# Shaping a nanobody against ThiS

How can a binder persuade a polar surface to give up its water? The target is ThiS, a thiamine biosynthesis protein from Desulfovibrio, and the site mixes glutamines, charged side chains and tyrosines. Burying such groups costs energy that new interactions must repay.

Target sequence: MSEQTYEPAPYGVTVTLEPANETRVMQVKNVQQMLSQLQIRPTTVLVIRDGGLLTPDLKLQHGDKVTVRTVVSSG

Starting nanobody: QVQLVESGGGLVQAGGSLRLSCAASGFTESIIYMHWYRQAPGKEREWVAAIDSDDGETHYADSVKGRFTISRDNAKNTVYLQMNSLKPEDTAVYYCNVLTDDTPSPEDRYWGQGTQVTVSA

Predicted structure:
């Protein structure tokens, strides 16, 4: 089906993408699910909560605020 | 084959009630949230309610809190929306939407065909 625009649901984990500085609220249960929904490979970003790095298996809960920061790599 | 089938829509007077159903089938990934959205003509699809598939936690848009109740029958893989105290402003096509643990983006979410709800003054 074609693209369909819709209002984002306002509950879940607040995710800020850097360097874009885009913030969205996502319905995810852990860091791995968050990155999968963003279509981001874990090795290309740092995931940060409260100044600490998160591992992909860490659980996320409603109300969490996380930052996903792109790291530049030469591959 | 993944399918979502909404049902239960119809014409009702203001103050009335309807119960919508959405039957989900064919999913191989784990469903983590099930949602109801609605779309009035010329408008963007509006989020209405969600239920967490694991713990049953529910969330509602402010415009429907206290009037609508989302619930789930895990044995049938079916989500319901009980709509009470309906207002003409609730008139829309109602869609269910499923989010899985492997859904890569909002555009790739699974949607049904929708069920029409019309509330007359």
């Amino acid at each position: 089906m074609s693209e369909q625009t819709y209002e984002p649901a306002p509950y879940g984990v607040t995710v800020t993408l850097e360097p874009a500085n885009e913030t969205r609220v996502m319905q995810v249960k852990n860091v791995q699910q968050m990155l999968s929904q963003l279509q981001i490979r874990p090795t290309t970003v740092l995931v940060i909560r409260d100044g600490g790095l998160l591992t992909p298996d860490l659980k996320l809960q409603h109300g969490d605020k996380v930052t996903v920061r792109t790291v530049v790599s030469s591959g | 084959q993944v399918q979502l089938v909404e049902s239960g829509g119809g014409l009702v007077q203001a103050g009335g009630s309807l119960r919508l159903s959405c039957a989900a089938s064919g999913f191989t990934e784990s469903i983590i949230y099930m949602h109801w959205y609605r779309q009035a003509p010329g408008k963007e699809r509006e989020w209405v309610a969600a239920i967490d598939s694991d713990d049953g936690e529910t969330h509602y848009a402010d415009s429907v809190k206290g009037r609508f109740t989302i619930s789930r029958d895990n044995a049938k893989n079916t989500v319901y929306l009980q709509m009470n105290s309906l207002k003409p402003e609730d008139t829309a096509v109602y869609y269910c939407n499923v989010l899985t643990d492997d859904t890569p983006s909002p555009e790739d979410r699974y949607w049904g065909q929708g069920t029409q709800v019309t509330v007359s003054a």

All structures and binding outcomes here are computed, not measured. Numbering is sequential along each chain, without an antibody scheme, and residues belong to the binder unless marked as the target's. Each trial modifies the template, meaning the best design so far. The starting template has no reliable docking position.

## Trial 1: Y33G, D52E, P106L

Is this variant worse at binding than the template? Yes, it is predicted to be worse. The swaps remove a CDR1 ring, lengthen a CDR2 acid and loosen CDR3. Neither design docks convincingly, so contacts cannot explain the decline.

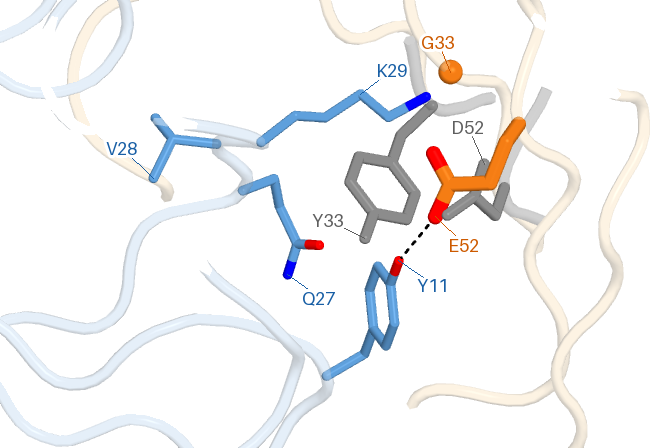
Y33G and D52E near target Y11, Q27, V28 and K29, with old side chains gray, new ones orange and target residues blue. Throughout, dashed lines are the polar contacts of just the one model drawn; the discussion ignores those that don't recur across predictions.

## Trial 2: D52P, R109Y

Would these swaps be worth keeping? No, predicted binding declines. CDR2 and CDR3 each lose a charge, and the binder's placement remains too uncertain to interpret.

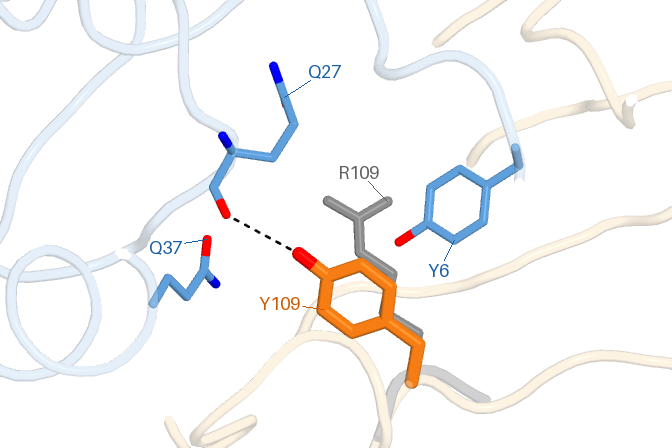
R109Y near target Y6, Q27 and Q37, with the old binder laid onto the new pose.

## Trial 3: D52V, S105G

Does the binder attach better after these swaps? No, it is expected to attach less well. A hydrophobic residue in CDR2 and a more flexible CDR3 still yield no dependable interface.

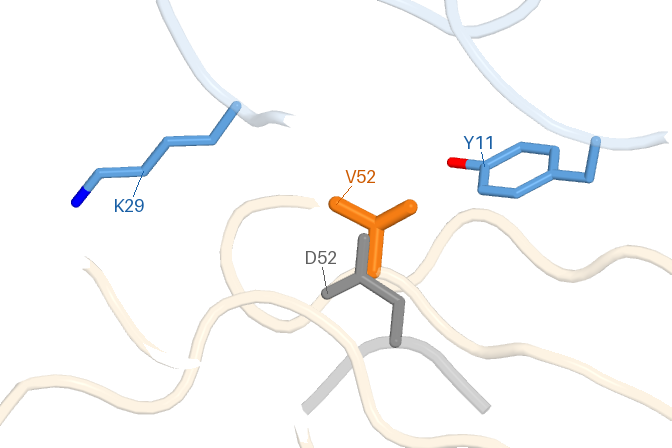
D52V near target Y11 and K29.

## Trial 4: I32T, Y33F, S105L

Does this combination weaken binding? No, predicted binding improves, and a credible pose appears. In CDR1, F33 packs against target Y11, Q27, V28 and K29, while T32 also rests on that lysine. In CDR3, L105 meets target Q39.

Phenylalanine plausibly suits this patch because it offers a ring with no hydroxyl to bury, though no swap is tested alone. All three enter the template.

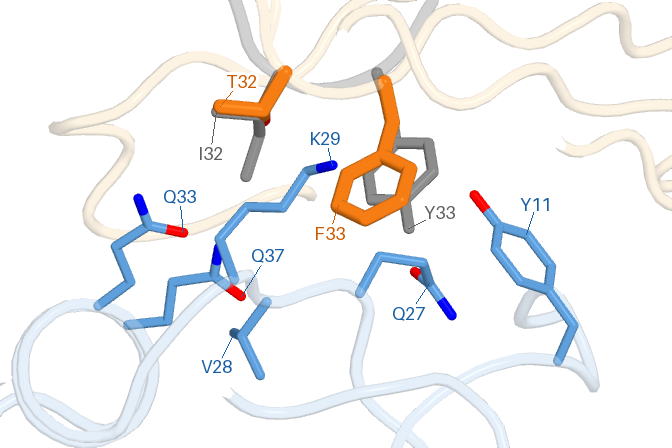
Y33F and I32T near target Y11, Q27, V28, K29 and Q33.

## Trial 5: D102Q, P104V

Is this CDR3 pair worth adopting? Yes, modelled binding improves. P104 only grazes target Q37, whereas V104 packs against target S36. Position 102 has no lasting contact either way.

Framework Y37 gains a hydrogen bond to the backbone of target E7, while H35 loses its packing on target Q27. Replacing the rigid proline may let the binder settle differently. Both swaps carry forward.

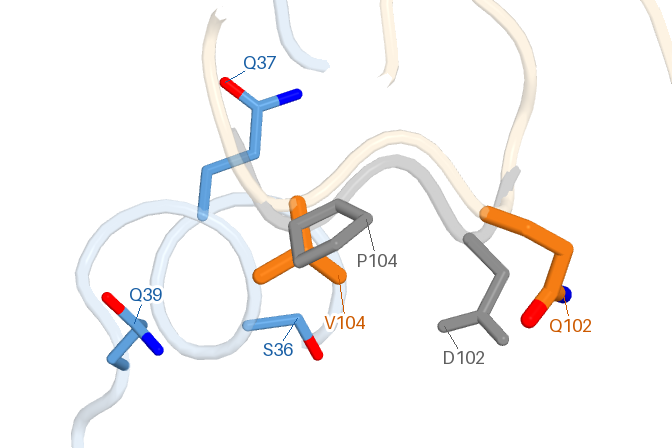
P104V and D102Q near target S36, Q37 and Q39.

## Trial 6: D52Q, D101E

Does this pair make the binder hold on better? No, the predicted hold is weaker. D52 forms a salt bridge with target K29, but neutral Q52 merely brushes target Y11 and H62. Either acid at 101 scarcely reaches target Q33. The lost bridge may outweigh a new hydrogen bond from the T100 backbone to that glutamine.

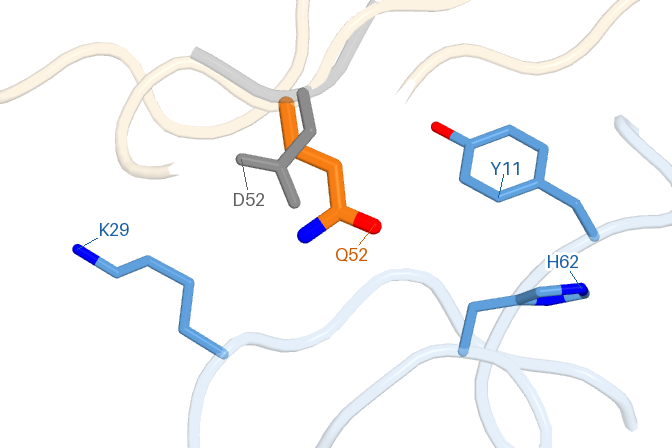
D52Q near target Y11, K29 and H62.

## Trial 7: F33Y, D52G, L99N

Is this variant a poorer binder? Yes, far poorer in the prediction, with no trustworthy pose. It adds a hydroxyl to the packed ring, removes the bridge to target K29 and puts an amide where L99 skims target Q27. Any of these could contribute.

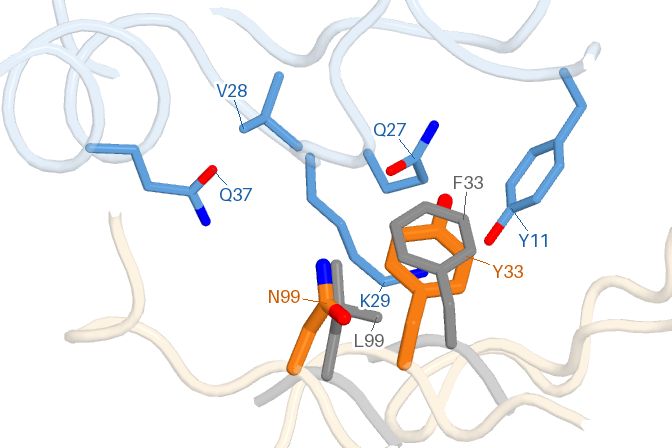
F33Y and L99N near target Y11, Q27, V28 and K29.

## Trial 8: F33W, L105R

Should these swaps stay? No, computed binding falls sharply. W33 keeps the phenylalanine's packing partners and adds a hydrogen bond to target Y11, while R105 largely loses the leucine's contact with target Q39. A bulkier ring or a poorly accommodated charge may cost more than the bond repays.

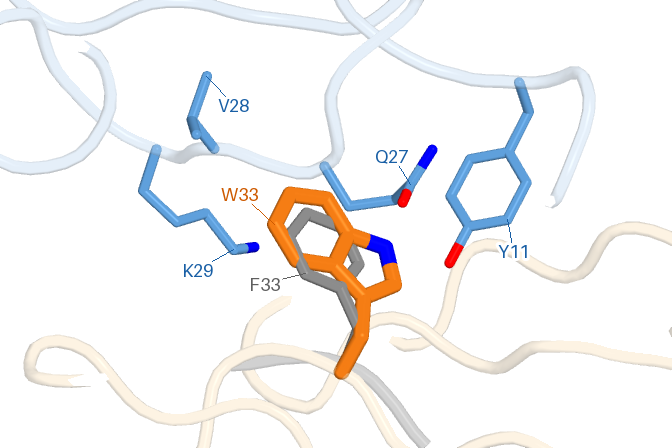
F33W near target Y11, Q27, V28 and K29.

## Trial 9: T32M, F33V

Does attachment improve with this CDR1 pair? No, it is predicted to be much weaker, and docking becomes uncertain. Valine probably cannot span target Y11, Q27, V28 and K29 as the ring does. Methionine may also fit poorly where T32 meets that lysine.

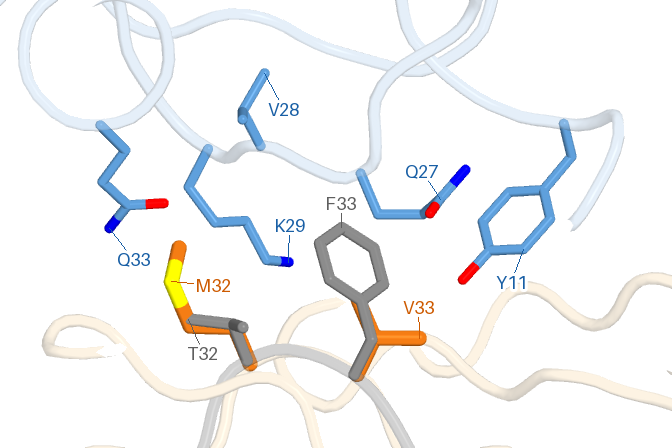
F33V and T32M near target Y11, Q27, K29 and Q33, with the variant laid onto the earlier pose.

## Trial 10: F33N, D101Y, L105V

Does this variant fall behind the template? Yes, far behind in modelled binding, with no settled pose. A small amide replaces the ring, a tyrosine replaces the acid grazing target Q33, and the side chain against target Q39 shortens. Lost packing is a plausible cause.

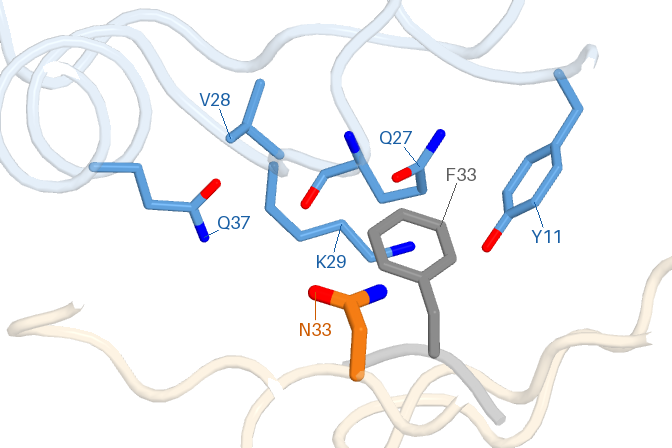
F33N near target Y11, Q27, V28 and K29.

## Trial 11: F33Y, D101E, V104P

Would these swaps be worth carrying forward? No, expected binding declines. Y33 retains the ring's partners except target V28. P104 gives up target S36 and only skims target Q37, while E101 gains a backbone hydrogen bond to target Q33.

Further away, Y37 loses its bond to target E7 and R109 leaves target Y6, suggesting that the whole binder shifts.

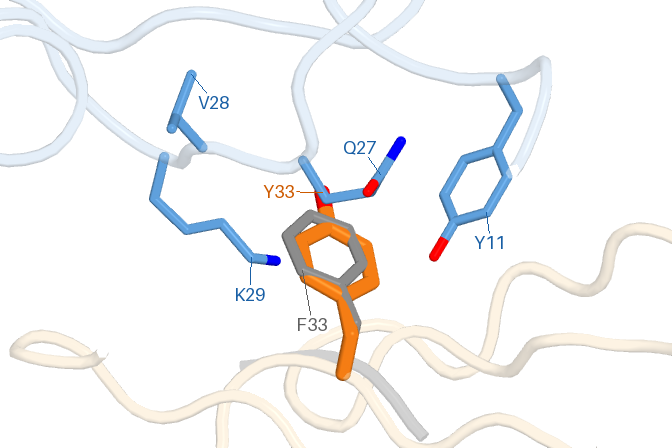
F33Y near target Y11, Q27, V28 and K29.

## Trial 12: D101Q, R109K

Does the binder grip better with this pair? No, its predicted grip weakens. R109 both packs on and hydrogen-bonds to target Y6, but lysine, lacking the flat guanidinium group, keeps only the packing. Position 101 stays at the fringe of target Q33. The Y37 bond to target E7 and V104 packing on target S36 also disappear.

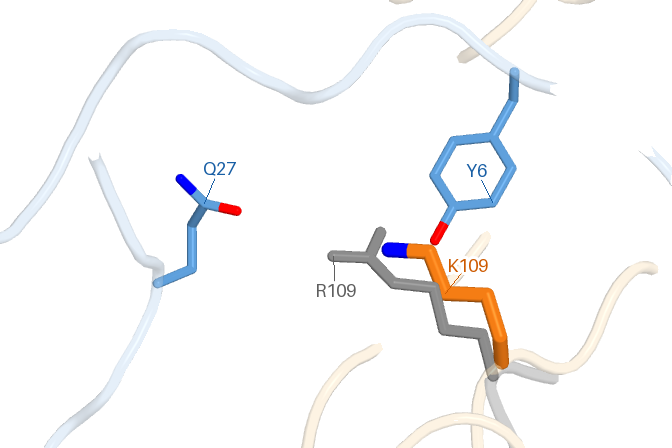
R109K near target Y6 and Q27.

## Trial 13: D52Q, L99I, P106H

Is this variant worse than the template? No, it is predicted to be better. I99 packs against target Q27, which leucine only skims, perhaps because isoleucine branches nearer the backbone. H106 grazes target R24 rather than target Y6.

T32 and the T100 backbone gain hydrogen bonds to target Q33, and L105 packs on target R24. These gains apparently outweigh losing the D52 bridge to target K29 and V104 packing on target S36. D52Q also appears in trial 6, so its company seems to matter. All three swaps join the template.

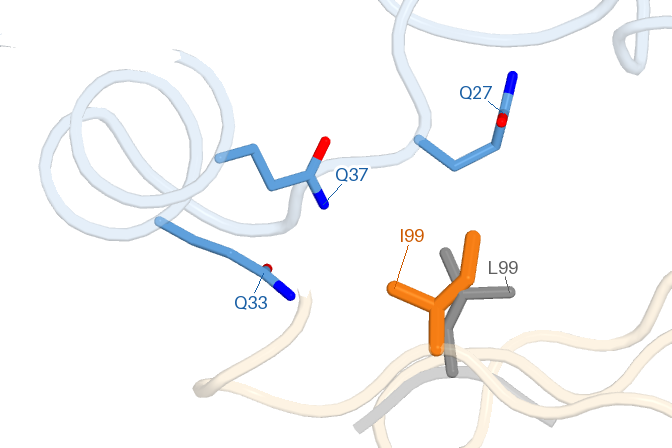
L99I near target Q27, Q33 and Q37.

## Trial 14: D101E, D108E

Are these longer acids worth keeping? Not especially, as computed binding barely changes. Where D101 brushes target Q33 and S36, E101 reaches target K29, packing against it and forming a salt bridge. Position 108 only flirts with the target's N-terminus either way. Desolvating the charges may cancel the bridge's benefit, and the template stands.

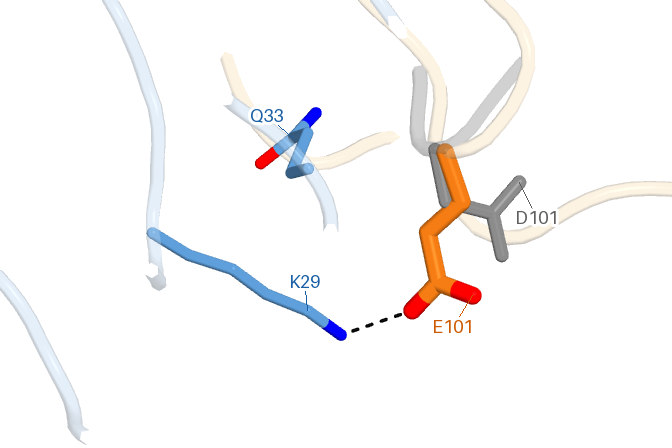
D101E near target K29 and Q33.

## Trial 15: D54Y, Y110T

Does attachment strengthen after these swaps? Yes, the model favors the variant. In CDR2, D54 scarcely meets target K29, whereas Y54 packs against it as T32 gives up that contact. A ring can cover lysine's hydrocarbon stem, which may explain the gain. Position 110 has no persistent contact before or after, though an indirect effect is possible. Both swaps enter the template.

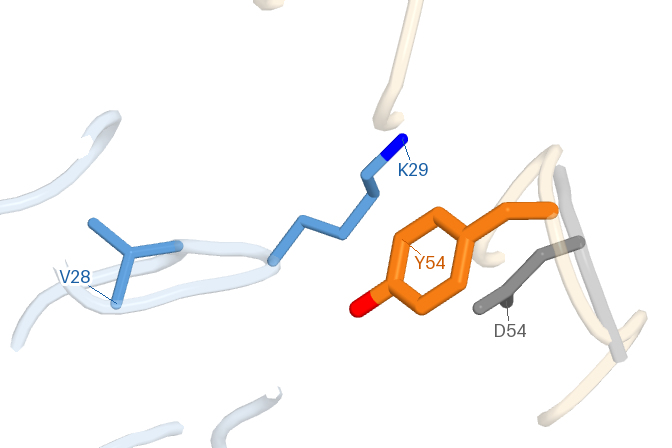
D54Y near target V28 and K29.

## Trial 16: F33Y, Y54W, H59V

Does binding suffer with this combination? Yes, it is predicted to suffer badly, and no reliable pose remains. The swaps alter the ring on target Y11, Q27 and V28, enlarge the one on target K29, and remove the CDR2 histidine packed against target Y11 and H62. Their effects cannot be separated.

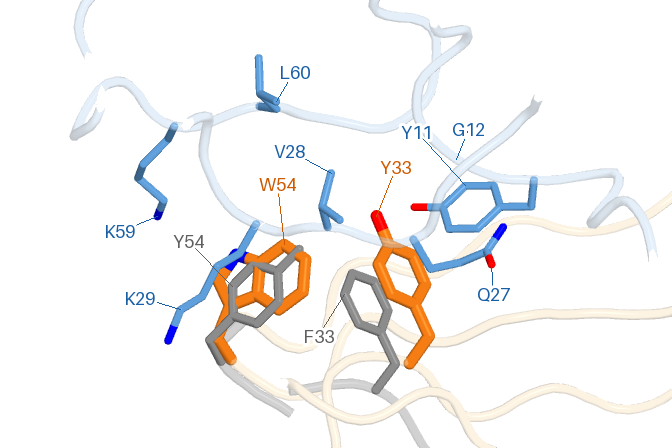
F33Y and Y54W near target Y11, Q27, V28 and K29.

## Trial 17: T32V, D101H, D108G

Would adopting these swaps pay off? No, modelled binding drops steeply and the pose becomes doubtful. Valine matches threonine's shape but lacks its hydroxyl, so it probably forfeits the hydrogen bond to target Q33. D101 and D108 make little or no contact, but replacing them could disturb CDR3.

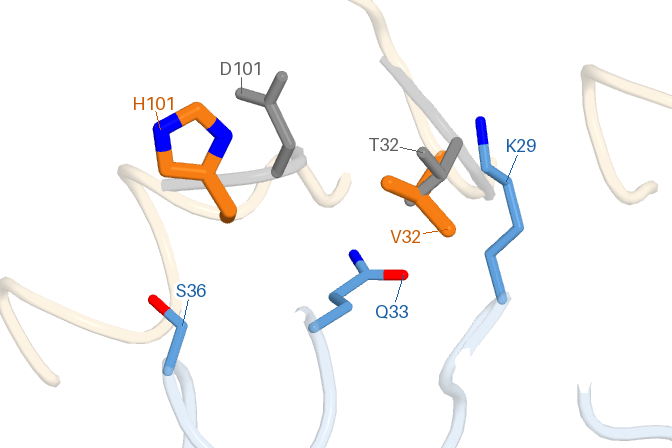
T32V and D101H near target K29, Q33 and S36, with the variant laid onto the earlier pose.

## Trial 18: T32L, F33Y, Y54D

Does this variant attach better? No, it is expected to attach far less well. L32 trades the hydrogen bond to target Q33 for packing on target K29, and D54 replaces ring packing on that lysine with a salt bridge. Y33 keeps the ring's partners, adds the lysine and hydrogen-bonds to the backbone of target V28. The new polar bonds may not repay the water they displace or the contacts they replace.

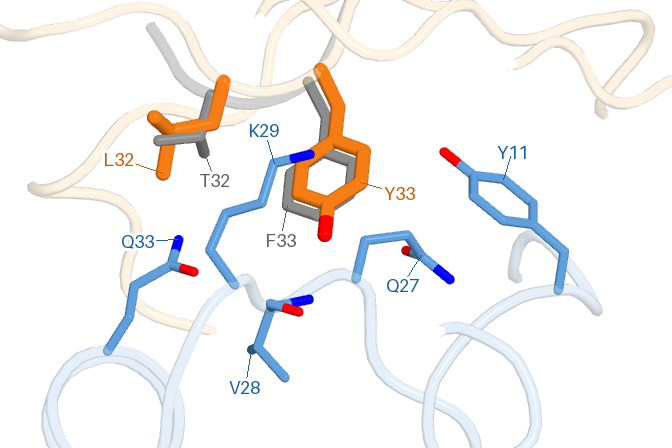
F33Y and T32L near target Y11, Q27, V28, K29 and Q33.

## What this target wants

The best design comes from trial 15 and carries I32T, Y33F, D52Q, D54Y, L99I, D102Q, P104V, S105L, P106H and Y110T. It docks confidently and is predicted to bind far better than the start.

Final nanobody: QVQLVESGGGLVQAGGSLRLSCAASGFTESITFMHWYRQAPGKEREWVAAIQSYDGETHYADSVKGRFTISRDNAKNTVYLQMNSLKPEDTAVYYCNVITDQTVLHEDRTWGQGTQVTVSA

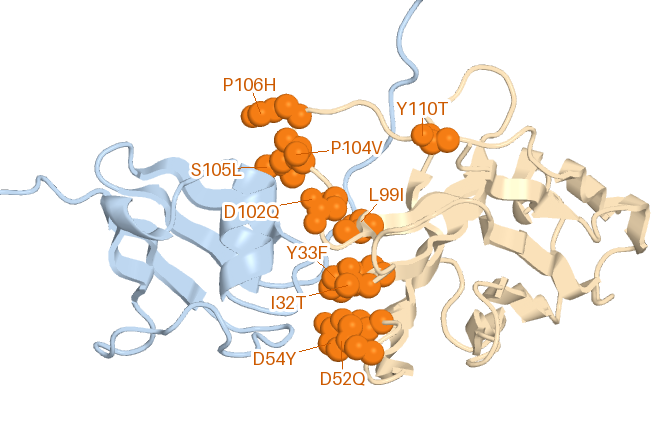
The final complex, with the target pale blue, the binder pale orange and side chains that differ from the start as orange spheres.

The predictions favor phenylalanine at 33 against target Y11, Q27 and V28, with H35, W47, A50 and H59 also gathered around that tyrosine. They favor isoleucine at 99 on target Q27, tyrosine at 54 on target K29, and a small hydrogen-bonding residue at 32, joining the T100 backbone at target Q33.

In CDR3, the favored side chains are aliphatic at 104 and 105, where valine meets target Q39 and leucine meets target R24 and Q37. Arginine at 109 engages target Y6 alongside framework Y37, E44, R45 and W111, while E44 and R45 hydrogen-bond to the backbone of target E7.

Because swaps come in groups, each preference is an inference. The predictions argue against replacing F33, making position 32 purely hydrophobic, charging position 105 or counting on a salt bridge to target K29 in place of close packing.